# Substitutions in a nanobody against a Myxococcus N-acetyltransferase

The nanobody covered a patch of a Myxococcus N-acetyltransferase made of helix, strand and loop, where nonpolar side chains lay among polar and charged ones. All structures and binding outcomes here were computed, and none was measured experimentally.

Target sequence: MMRPAEERDAPALARIYNQAMKPGIYAVPVNKPVTAEDRVAWLKRFQPPFGAWVYETPSGDVQGWCSLIPFAVRPSYPGIAEISAYVDETHRASGIGGLLLACLVSEARKRGLRSLVSLAFEKNVVSISGCLQAGFRPMALLPDVATFGDHFETVAWIQKDLLEEDPPALRHLLEKGSSSRGGAR

Starting nanobody: QVQLQESGGGLVQAGGSLRLSCAASGRTNDIFITGWFRQAPGKEREFVAAVLWGGSVTYYADSVKGRFTISRDNAKNTVFLQMNSLKPEDTAVYYCAGGNNLDEVPRPESYDYWGKGTQVTVSS

Co-folded model of the target and the binder:
């Protein structure tokens, strides 16, 4: 079940983000772990059209989260947002990543955005694959821009035009989300 | 629409080398992965190698590891296959392919665009 993130989710937001810092998975740079207090402060900074959402089980277990954040420091880019999405490491390959992306596309459209950007390490093949299946397309490579230990890594800029027709796999998830609370899938 | 054009095929003695090129034109941002497949007469098309758009992530079939190197020149929208230590069993038509499905890289179904192929013949 997707819902807006709340301050009570901050421990899960931090836990799942910190799992992504592992050096071998190329999801986020290795850095000092974030705290639940950091995530409370982070949640307070969201202004429309930006936001964060969690995937919560019926038992209240948060197993993933996603966000729409400003793409650049300039406030004049109101039609575009950068995405992030993270799945608890014990639940990866369970379809949650697709649900997070579907949520982002749905919420972005409700908020009048026209484009979404993912900035991913090029070696993060799992994240890039999910985005490509959701209709993101390559725009640019940013060579040697991200710090990673004692060297730099290349970031892929991949972007989805929200006005284009969605790929079948994403369209299926969006249709299930609009009608699927009561049924087995 | 993307067009893929192979070049560089030909006849070579066993132990020799060839370099294949695959030039992409049209809407090249429709492609995140570029691969090479080959097909010998009477055999199924088989995966050879692939490279992601950034050039640093590569995939190889076990039969070619250590002998073939795939690379990419993004300035020219061109992917290369350097084939060294060629064997008669490498004889095939080599096809360039492009697509966006990274889940099953060795499968031809993961690729939306295909070139016409270039013949490689390795004599013993």
């Amino acid at each position: 079940m997707m819902r807006p993130a709340e301050e009570r989710d901050a421990p899960a937001l931090a836990r799942i983000y910190n799992q992504a810092m592992k050096p071998g998975i190329y999801a986020v740079p290795v850095n000092k772990p974030v705290t639940a207090e950091d995530r409370v402060a982070w949640l307070k900074r969201f202004q429309p059209p930006f936001g964060a959402w969690v995937y919560e089980t019926p038992s209240g277990d948060v197993q993933g989260w996603c966000s729409l954040i400003p793409f650049a420091v300039r406030p004049s880019y109101p039609g575009i947002a950068e995405i992030s999405a993270y799945v608890d490491e014990t639940h990866r390959a369970s379809g949650i990543g697709g649900l997070l992306l579907a949520c982002l596309v749905s919420e972005a459209r409700k908020r009048g955005l026209r484009s979404l950007v993912s900035l991913a390490f090029e070696k993060n093949v799992v994240s890039i694959s999910g985005c490509l299946q959701a209709g993101f397309r390559p725009m640019a490579l940013l060579p040697d821009v991200a710090t990673f230990g004692d060297h730099f890594e290349t970031v892929a800029w991949i972007q989805k035009d929200l006005l284009e027709e969605d790929p079948p796999a994403l369209r299926h998830l969006l249709e299930k989300g609009s009608s699927s609370r009561g049924g087995a899938r | 629409q993307v067009q893929l054009q192979e070049s560089g095929g030909g006849l070579v003695q066993a132990g020799g080398s060839l370099r294949l090129s695959c030039a992409a034109s049209g809407r090249t941002n429709d492609i995140f992965i570029t691969g090479w497949f080959r097909q010998a007469p009477g055999k199924e098309r088989e995966f050879v190698a692939a490279v992601l758009w950034g050039g640093s992530v590569t995939y190889y079939a076990d039969s070619v590891k250590g002998r073939f190197t795939i690379s990419r020149d993004n300035a020219k929208n061109t992917v290369f296959l350097q084939m060294n230590s060629l064997k008669p069993e490498d004889t095939a038509v080599y096809y360039c392919a492009g697509g966006n499905n990274l889940d099953e890289v060795p499968r031809p179904e993961s690729y939306d665009y295909w070139g016409k192929g270039t013949q490689v013949t390795v004599s013993s």

Numbering runs sequentially along each chain and follows no antibody scheme.

In the starting model, the binder's CDR3 met the target helix: N100 lay against L132, L102 covered V125, S129 and L132, and D103 hydrogen-bonded to S129 and Q133. In CDR1, F32 rested on target I128, L132 and P138, while D30 formed a salt bridge with target R137, which also sat near the like-charged binder R27. In CDR2, W53 lay along the target strand from P138 to L141, S56 hydrogen-bonded to target E122, and V57 touched target K123.

## 1. N100->L

The N100->L mutant was predicted to bind the target far better than the starting design. In CDR3, asparagine had contacted target L132, whereas leucine lay against target R137. Binder N29 also gained contact with target P138, and binder L52 with target V125. Leucine plausibly suited the hydrocarbon portion of the arginine while avoiding the cost of burying an amide. This mutant became the incumbent, the design on which further substitutions were made.

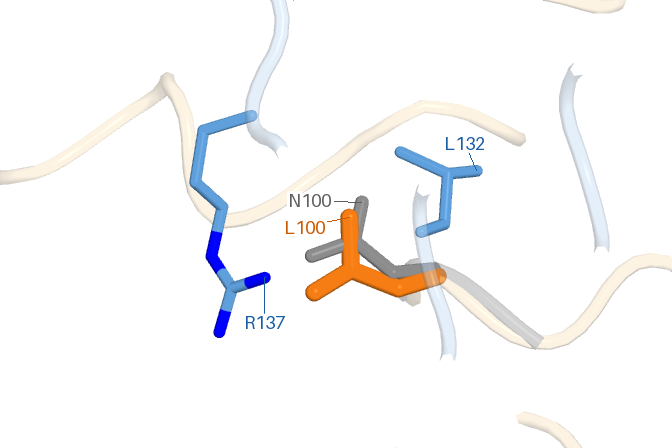
N100->L beside target L132 and R137, with the old side chain gray, the new one orange and target residues blue. Each close-up shows one of several predicted models, with close polar atoms joined by dashes; a bond that most other predictions lack is treated as absent in the text.

## 2. L100->D + L102->G

The call for L100->D + L102->G was that predicted binding went sharply down. The two CDR3 leucines had covered target R137, V125, S129 and L132, and without them the binder could not be placed reliably. Aspartate might have paired with R137, but the loss of nonpolar surface probably outweighed any such attraction.

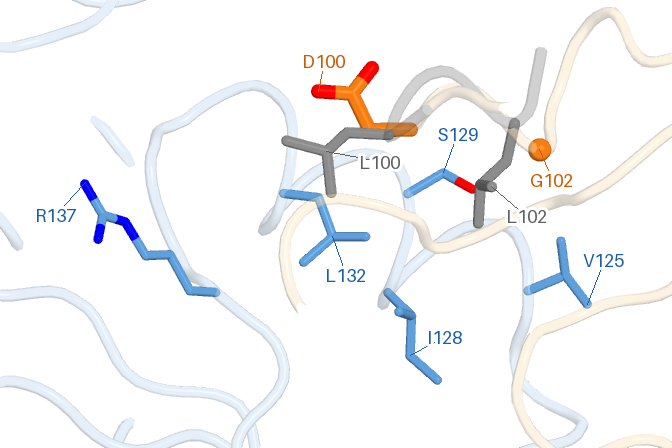
L100->D + L102->G with target V125, I128, S129, L132 and R137.

## 3. Y59->T + L102->N

Here Y59->T + L102->N greatly lowered modelled binding. Y59 in CDR2 had only grazed target V125, while binder L102 sat against the target helix. No dependable complex emerged. A polar amide facing target V125 and L132 seemed the likelier problem, although the substitutions were not tested separately.

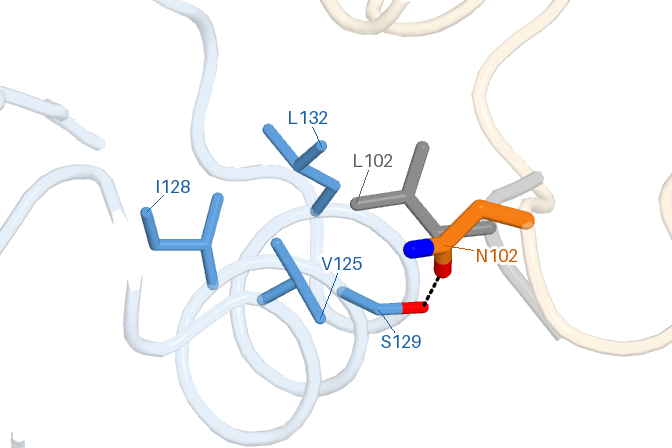
L102->N with target V125, I128, S129 and L132.

## 4. S56->A + D103->Q

The computed change in binding for S56->A + D103->Q was an increase. In CDR2, alanine stayed against target E122 but gave up serine's hydrogen bond. In CDR3, glutamine only brushed target S129 and Q133, to which aspartate had hydrogen-bonded. Those bonds may not have repaid the cost of stripping water from the polar groups, but the contacts alone did not explain the gain. Both substitutions were carried into the new incumbent.

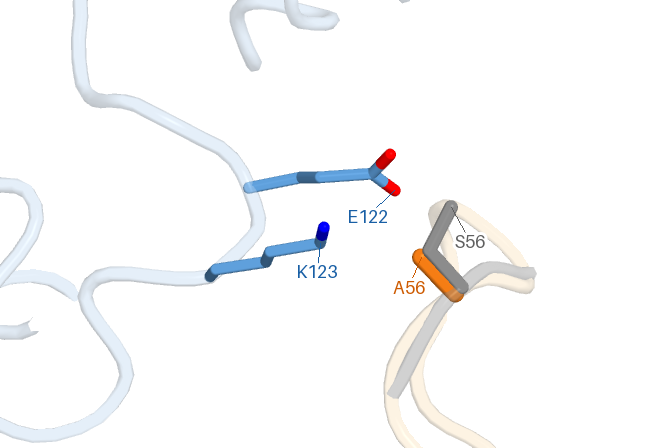
S56->A beside target E122 and K123.

## 5. N29->I + L100->K

N29->I + L100->K read as a large loss in predicted affinity. N29 in CDR1 had contacted target R137 and P138, and binder L100 had also leaned on R137. The mutant's position on the target was uncertain. Lysine may have been repelled by the arginine, though isoleucine could have contributed too.

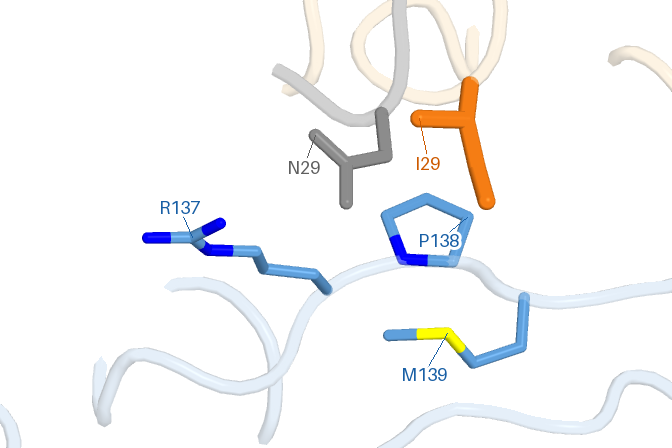
N29->I with target R137, P138 and M139.

## 6. N29->F + Q103->G

The N29->F + Q103->G mutant was modelled as a far worse binder than the incumbent. No trustworthy arrangement remained to compare with binder N29 against target R137 and P138, or binder Q103 at the edge of the helix. Phenylalanine might have crowded its site, and glycine might have loosened CDR3.

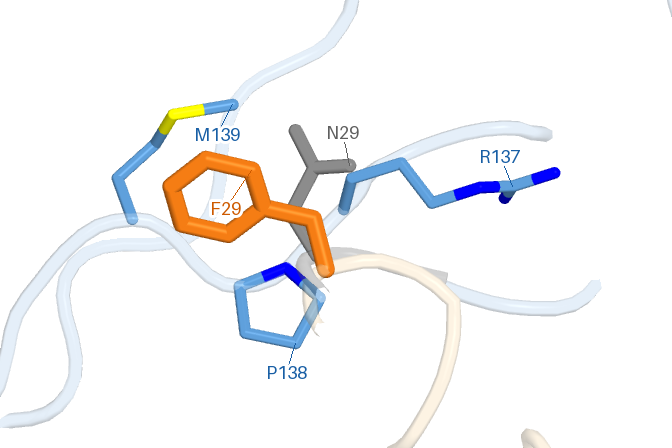
N29->F with target R137, P138 and M139.

## 7. L52->R + G54->S

For L52->R + G54->S, predicted binding was steeply down. In CDR2, L52 had rested on target V125, and G54 had skimmed target E122 and L141. The mutant found no convincing placement. Either a charge beside the valine or a side chain where the loop needed glycine could have been responsible.

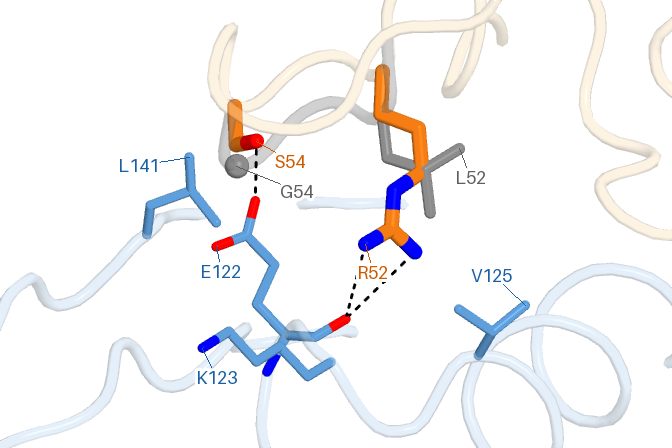
L52->R + G54->S with target E122, K123, V125 and L141.

## 8. G55->L

Here G55->L lowered computed binding. Like the glycine it replaced in CDR2, leucine made only marginal contact with target E122, so the contacts offered no explanation. The loop may have favored a backbone shape that glycine adopts more easily than other residues.

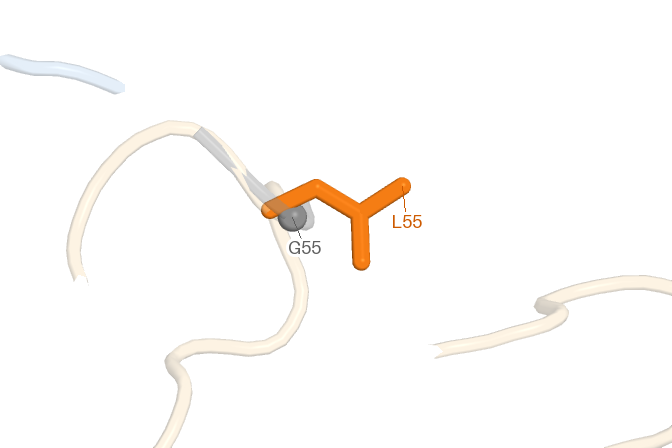
G55->L, with no target residue near enough to be drawn.

## 9. N29->Q + L52->Y

The predicted change for N29->Q + L52->Y was a large decrease in binding. Glutamine kept contact with target R137 but lost P138. Tyrosine still met target V125, but binder V57 no longer did, suggesting that the larger ring displaced its neighbor. A new hydrogen bond from binder Q103 to target S129 did not compensate.

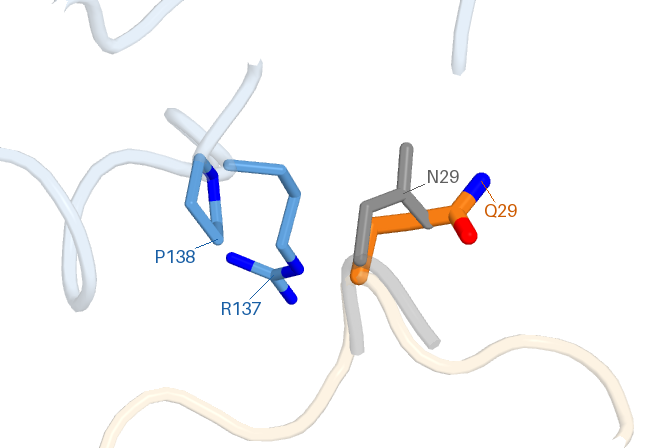
N29->Q beside target R137 and P138.

## 10. G55->D

G55->D read as a loss in expected affinity. It placed a negative charge in CDR2 near target E122, which glycine had scarcely reached. Repulsion may have contributed, but because uncharged leucine also did worse, losing glycine itself was the simpler shared explanation.

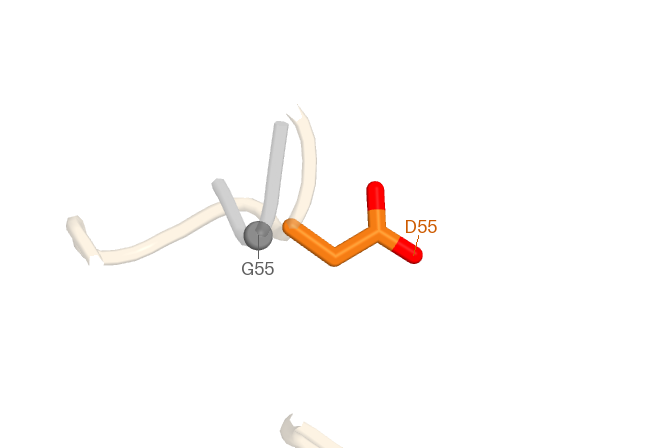
G55->D, with no target residue within drawing range.

## 11. F32->L + L102->F

The F32->L + L102->F mutant was predicted to bind far more weakly than the incumbent. Binder F32 and L102 had both contacted target L132, with F32 extending to I128 and P138, and L102 to V125 and S129. Exchanging them left no well-defined complex. Both positions stayed hydrophobic, so shape probably mattered at one or both.

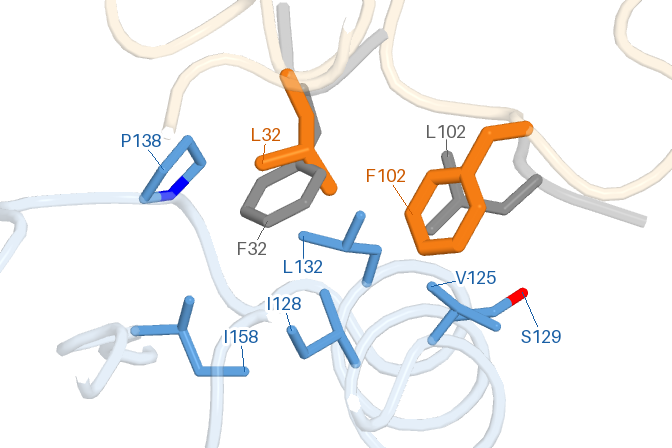
F32->L + L102->F with target V125, I128, S129, L132, P138 and I158.

## 12. G54->N + V57->F

The call for G54->N + V57->F was that modelled binding fell heavily. In CDR2, G54 had lain just within reach of target E122 and L141, and V57 had fitted against target K123 and V125. The mutant could not be positioned with confidence, perhaps because the loop had little room for extra bulk.

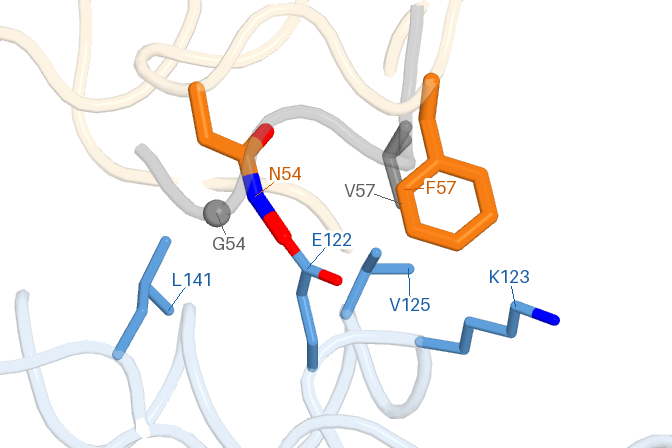
G54->N + V57->F with target E122, K123, V125 and L141.

## 13. W53->A + L100->Y

Here W53->A + L100->Y sharply reduced predicted binding, and no reliable complex was obtained. The CDR2 tryptophan had spanned target P138, M139, A140 and L141, a surface that alanine's methyl group could not cover. That was a plausible cause, though tyrosine also replaced the favorable leucine beside target R137.

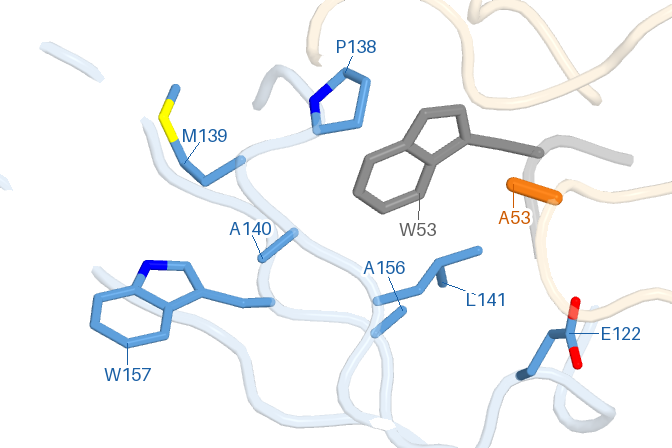
W53->A with target residues including P138, M139, A140 and L141.

## 14. L52->W + Q103->Y

The computed change for L52->W + Q103->Y was a large decrease in binding. Tryptophan kept contact with target V125. Tyrosine lay against target S129 and Q133 more closely than glutamine had, and hydrogen-bonded to S129. However, binder V57 lost target K123 and V125, and binder L102 lost V125 as well. The larger rings appeared to make their contacts at their neighbors' expense.

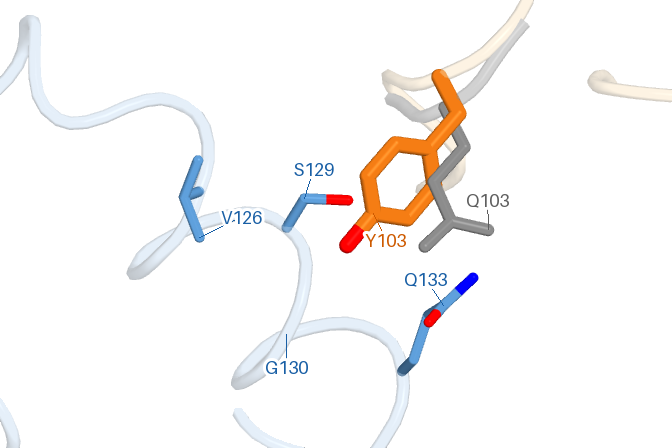
Q103->Y with target V126, S129, G130 and Q133.

## 15. L102->P

L102->P read as a large loss in modelled affinity. Proline retained contact with target V125 and S129 but no longer reached L132. This single substitution isolated the value of the CDR3 leucine, which probably lay in covering L132, although proline could also have distorted the backbone.

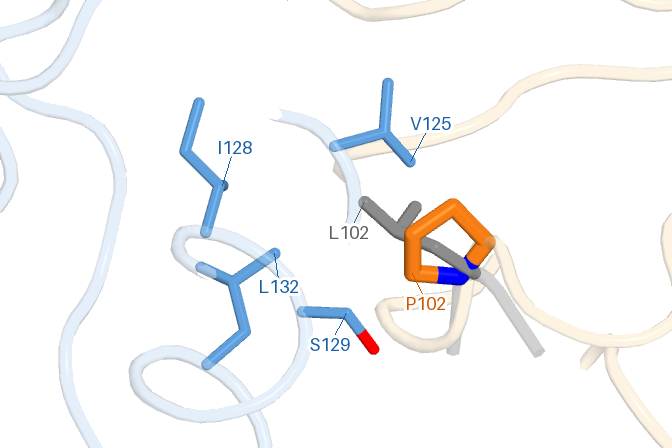
L102->P with target V125, I128, S129 and L132.

## 16. N29->S + A56->L

The N29->S + A56->L mutant was predicted to be a worse binder than the incumbent. The shorter serine hardly reached target R137 and P138. Leucine stayed against target E122, and binder positions 54, 55 and 56 gained backbone hydrogen bonds to it, but binder L52 lost target V125. The added bonds apparently did not make up for the lost packing.

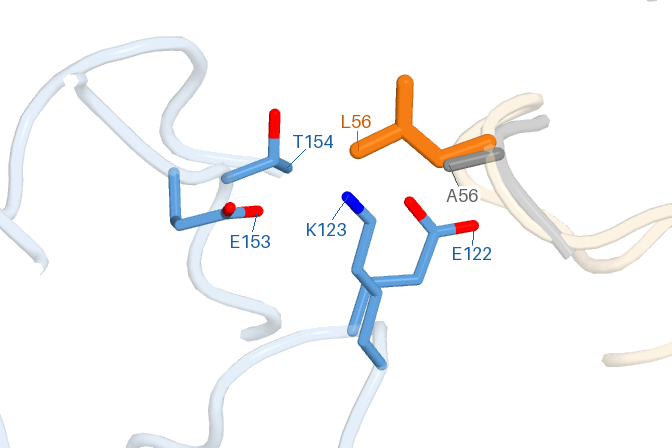
A56->L with target E122, K123, E153 and T154.

## 17. F32->I + V57->L

For F32->I + V57->L, computed binding was far down, and the binder's placement was unresolved. Isoleucine removed the CDR1 ring from target I128, L132 and P138, while leucine lengthened the CDR2 side chain facing target K123 and V125. Losing the ring was a plausible cause, but it was not isolated.

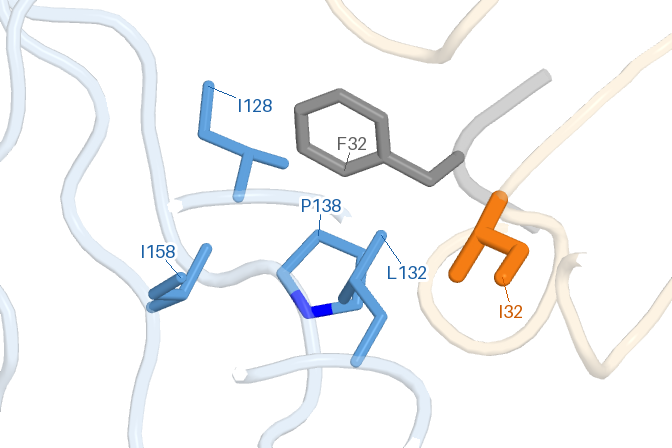
F32->I with target I128, L132, P138 and I158.

## 18. N29->K + F32->Y

Here N29->K + F32->Y raised predicted binding. In CDR1, lysine kept asparagine's contact with target R137, gave up P138 and formed a salt bridge with target E164. Tyrosine preserved the ring's contacts with target I128, L132 and P138. The new charge pair was a reasonable explanation, though tyrosine's share was unknown. Both substitutions entered the incumbent.

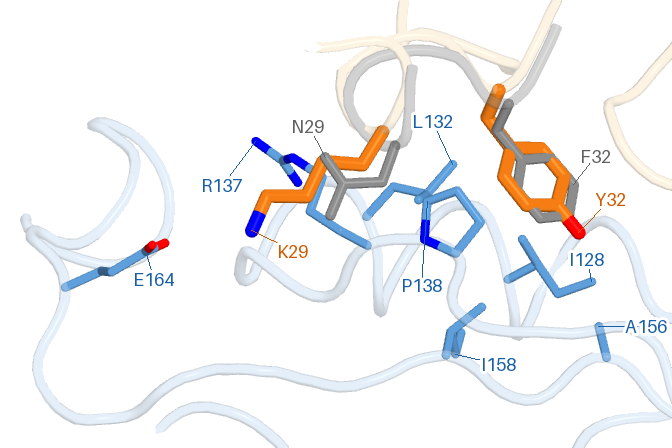
N29->K + F32->Y with target residues including I128, L132, R137, P138 and E164.

## The resulting design

The best design overall carried N29->K + F32->Y + S56->A + N100->L + D103->Q. It was predicted to bind far better than the start, and its interface was modelled with confidence.

Final nanobody: QVQLQESGGGLVQAGGSLRLSCAASGRTKDIYITGWFRQAPGKEREFVAAVLWGGAVTYYADSVKGRFTISRDNAKNTVFLQMNSLKPEDTAVYYCAGGLNLQEVPRPESYDYWGKGTQVTVSS

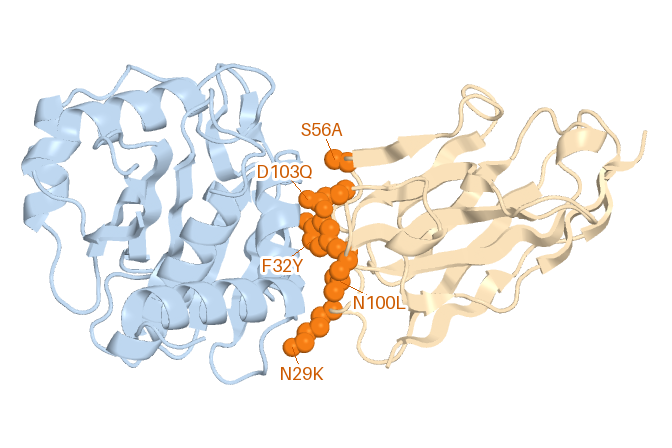
The whole final complex, with the target pale blue, the binder pale orange and side chains differing from the start as orange spheres.

## What this target wants from a binder

The predictions favored closely fitted nonpolar side chains. The firmest evidence was for leucine at binder position 100, against target R137, and at 102, across target V125, S129 and L132. Paired substitutions also supported an aromatic ring at binder 32, tryptophan at 53 along the target strand, and binder L52 and V57 around target V125.

At the rim, the favored design paired opposite charges: binder R27 and K29 with target E164, and binder D30 with target R137. It kept glycine at binder 54 and 55, and alanine at 56 together with glutamine at 103 did better than the original hydrogen-bonding residues.

The predictions disfavored replacing binder G55 or L102. Mutants also fared poorly when they included a charge at binder 100, a lost ring at 32 or 53, or extra bulk at 52, 54 or 57, although each of those changes came with another. New hydrogen bonds did not rescue any mutant that lost packing on target V125.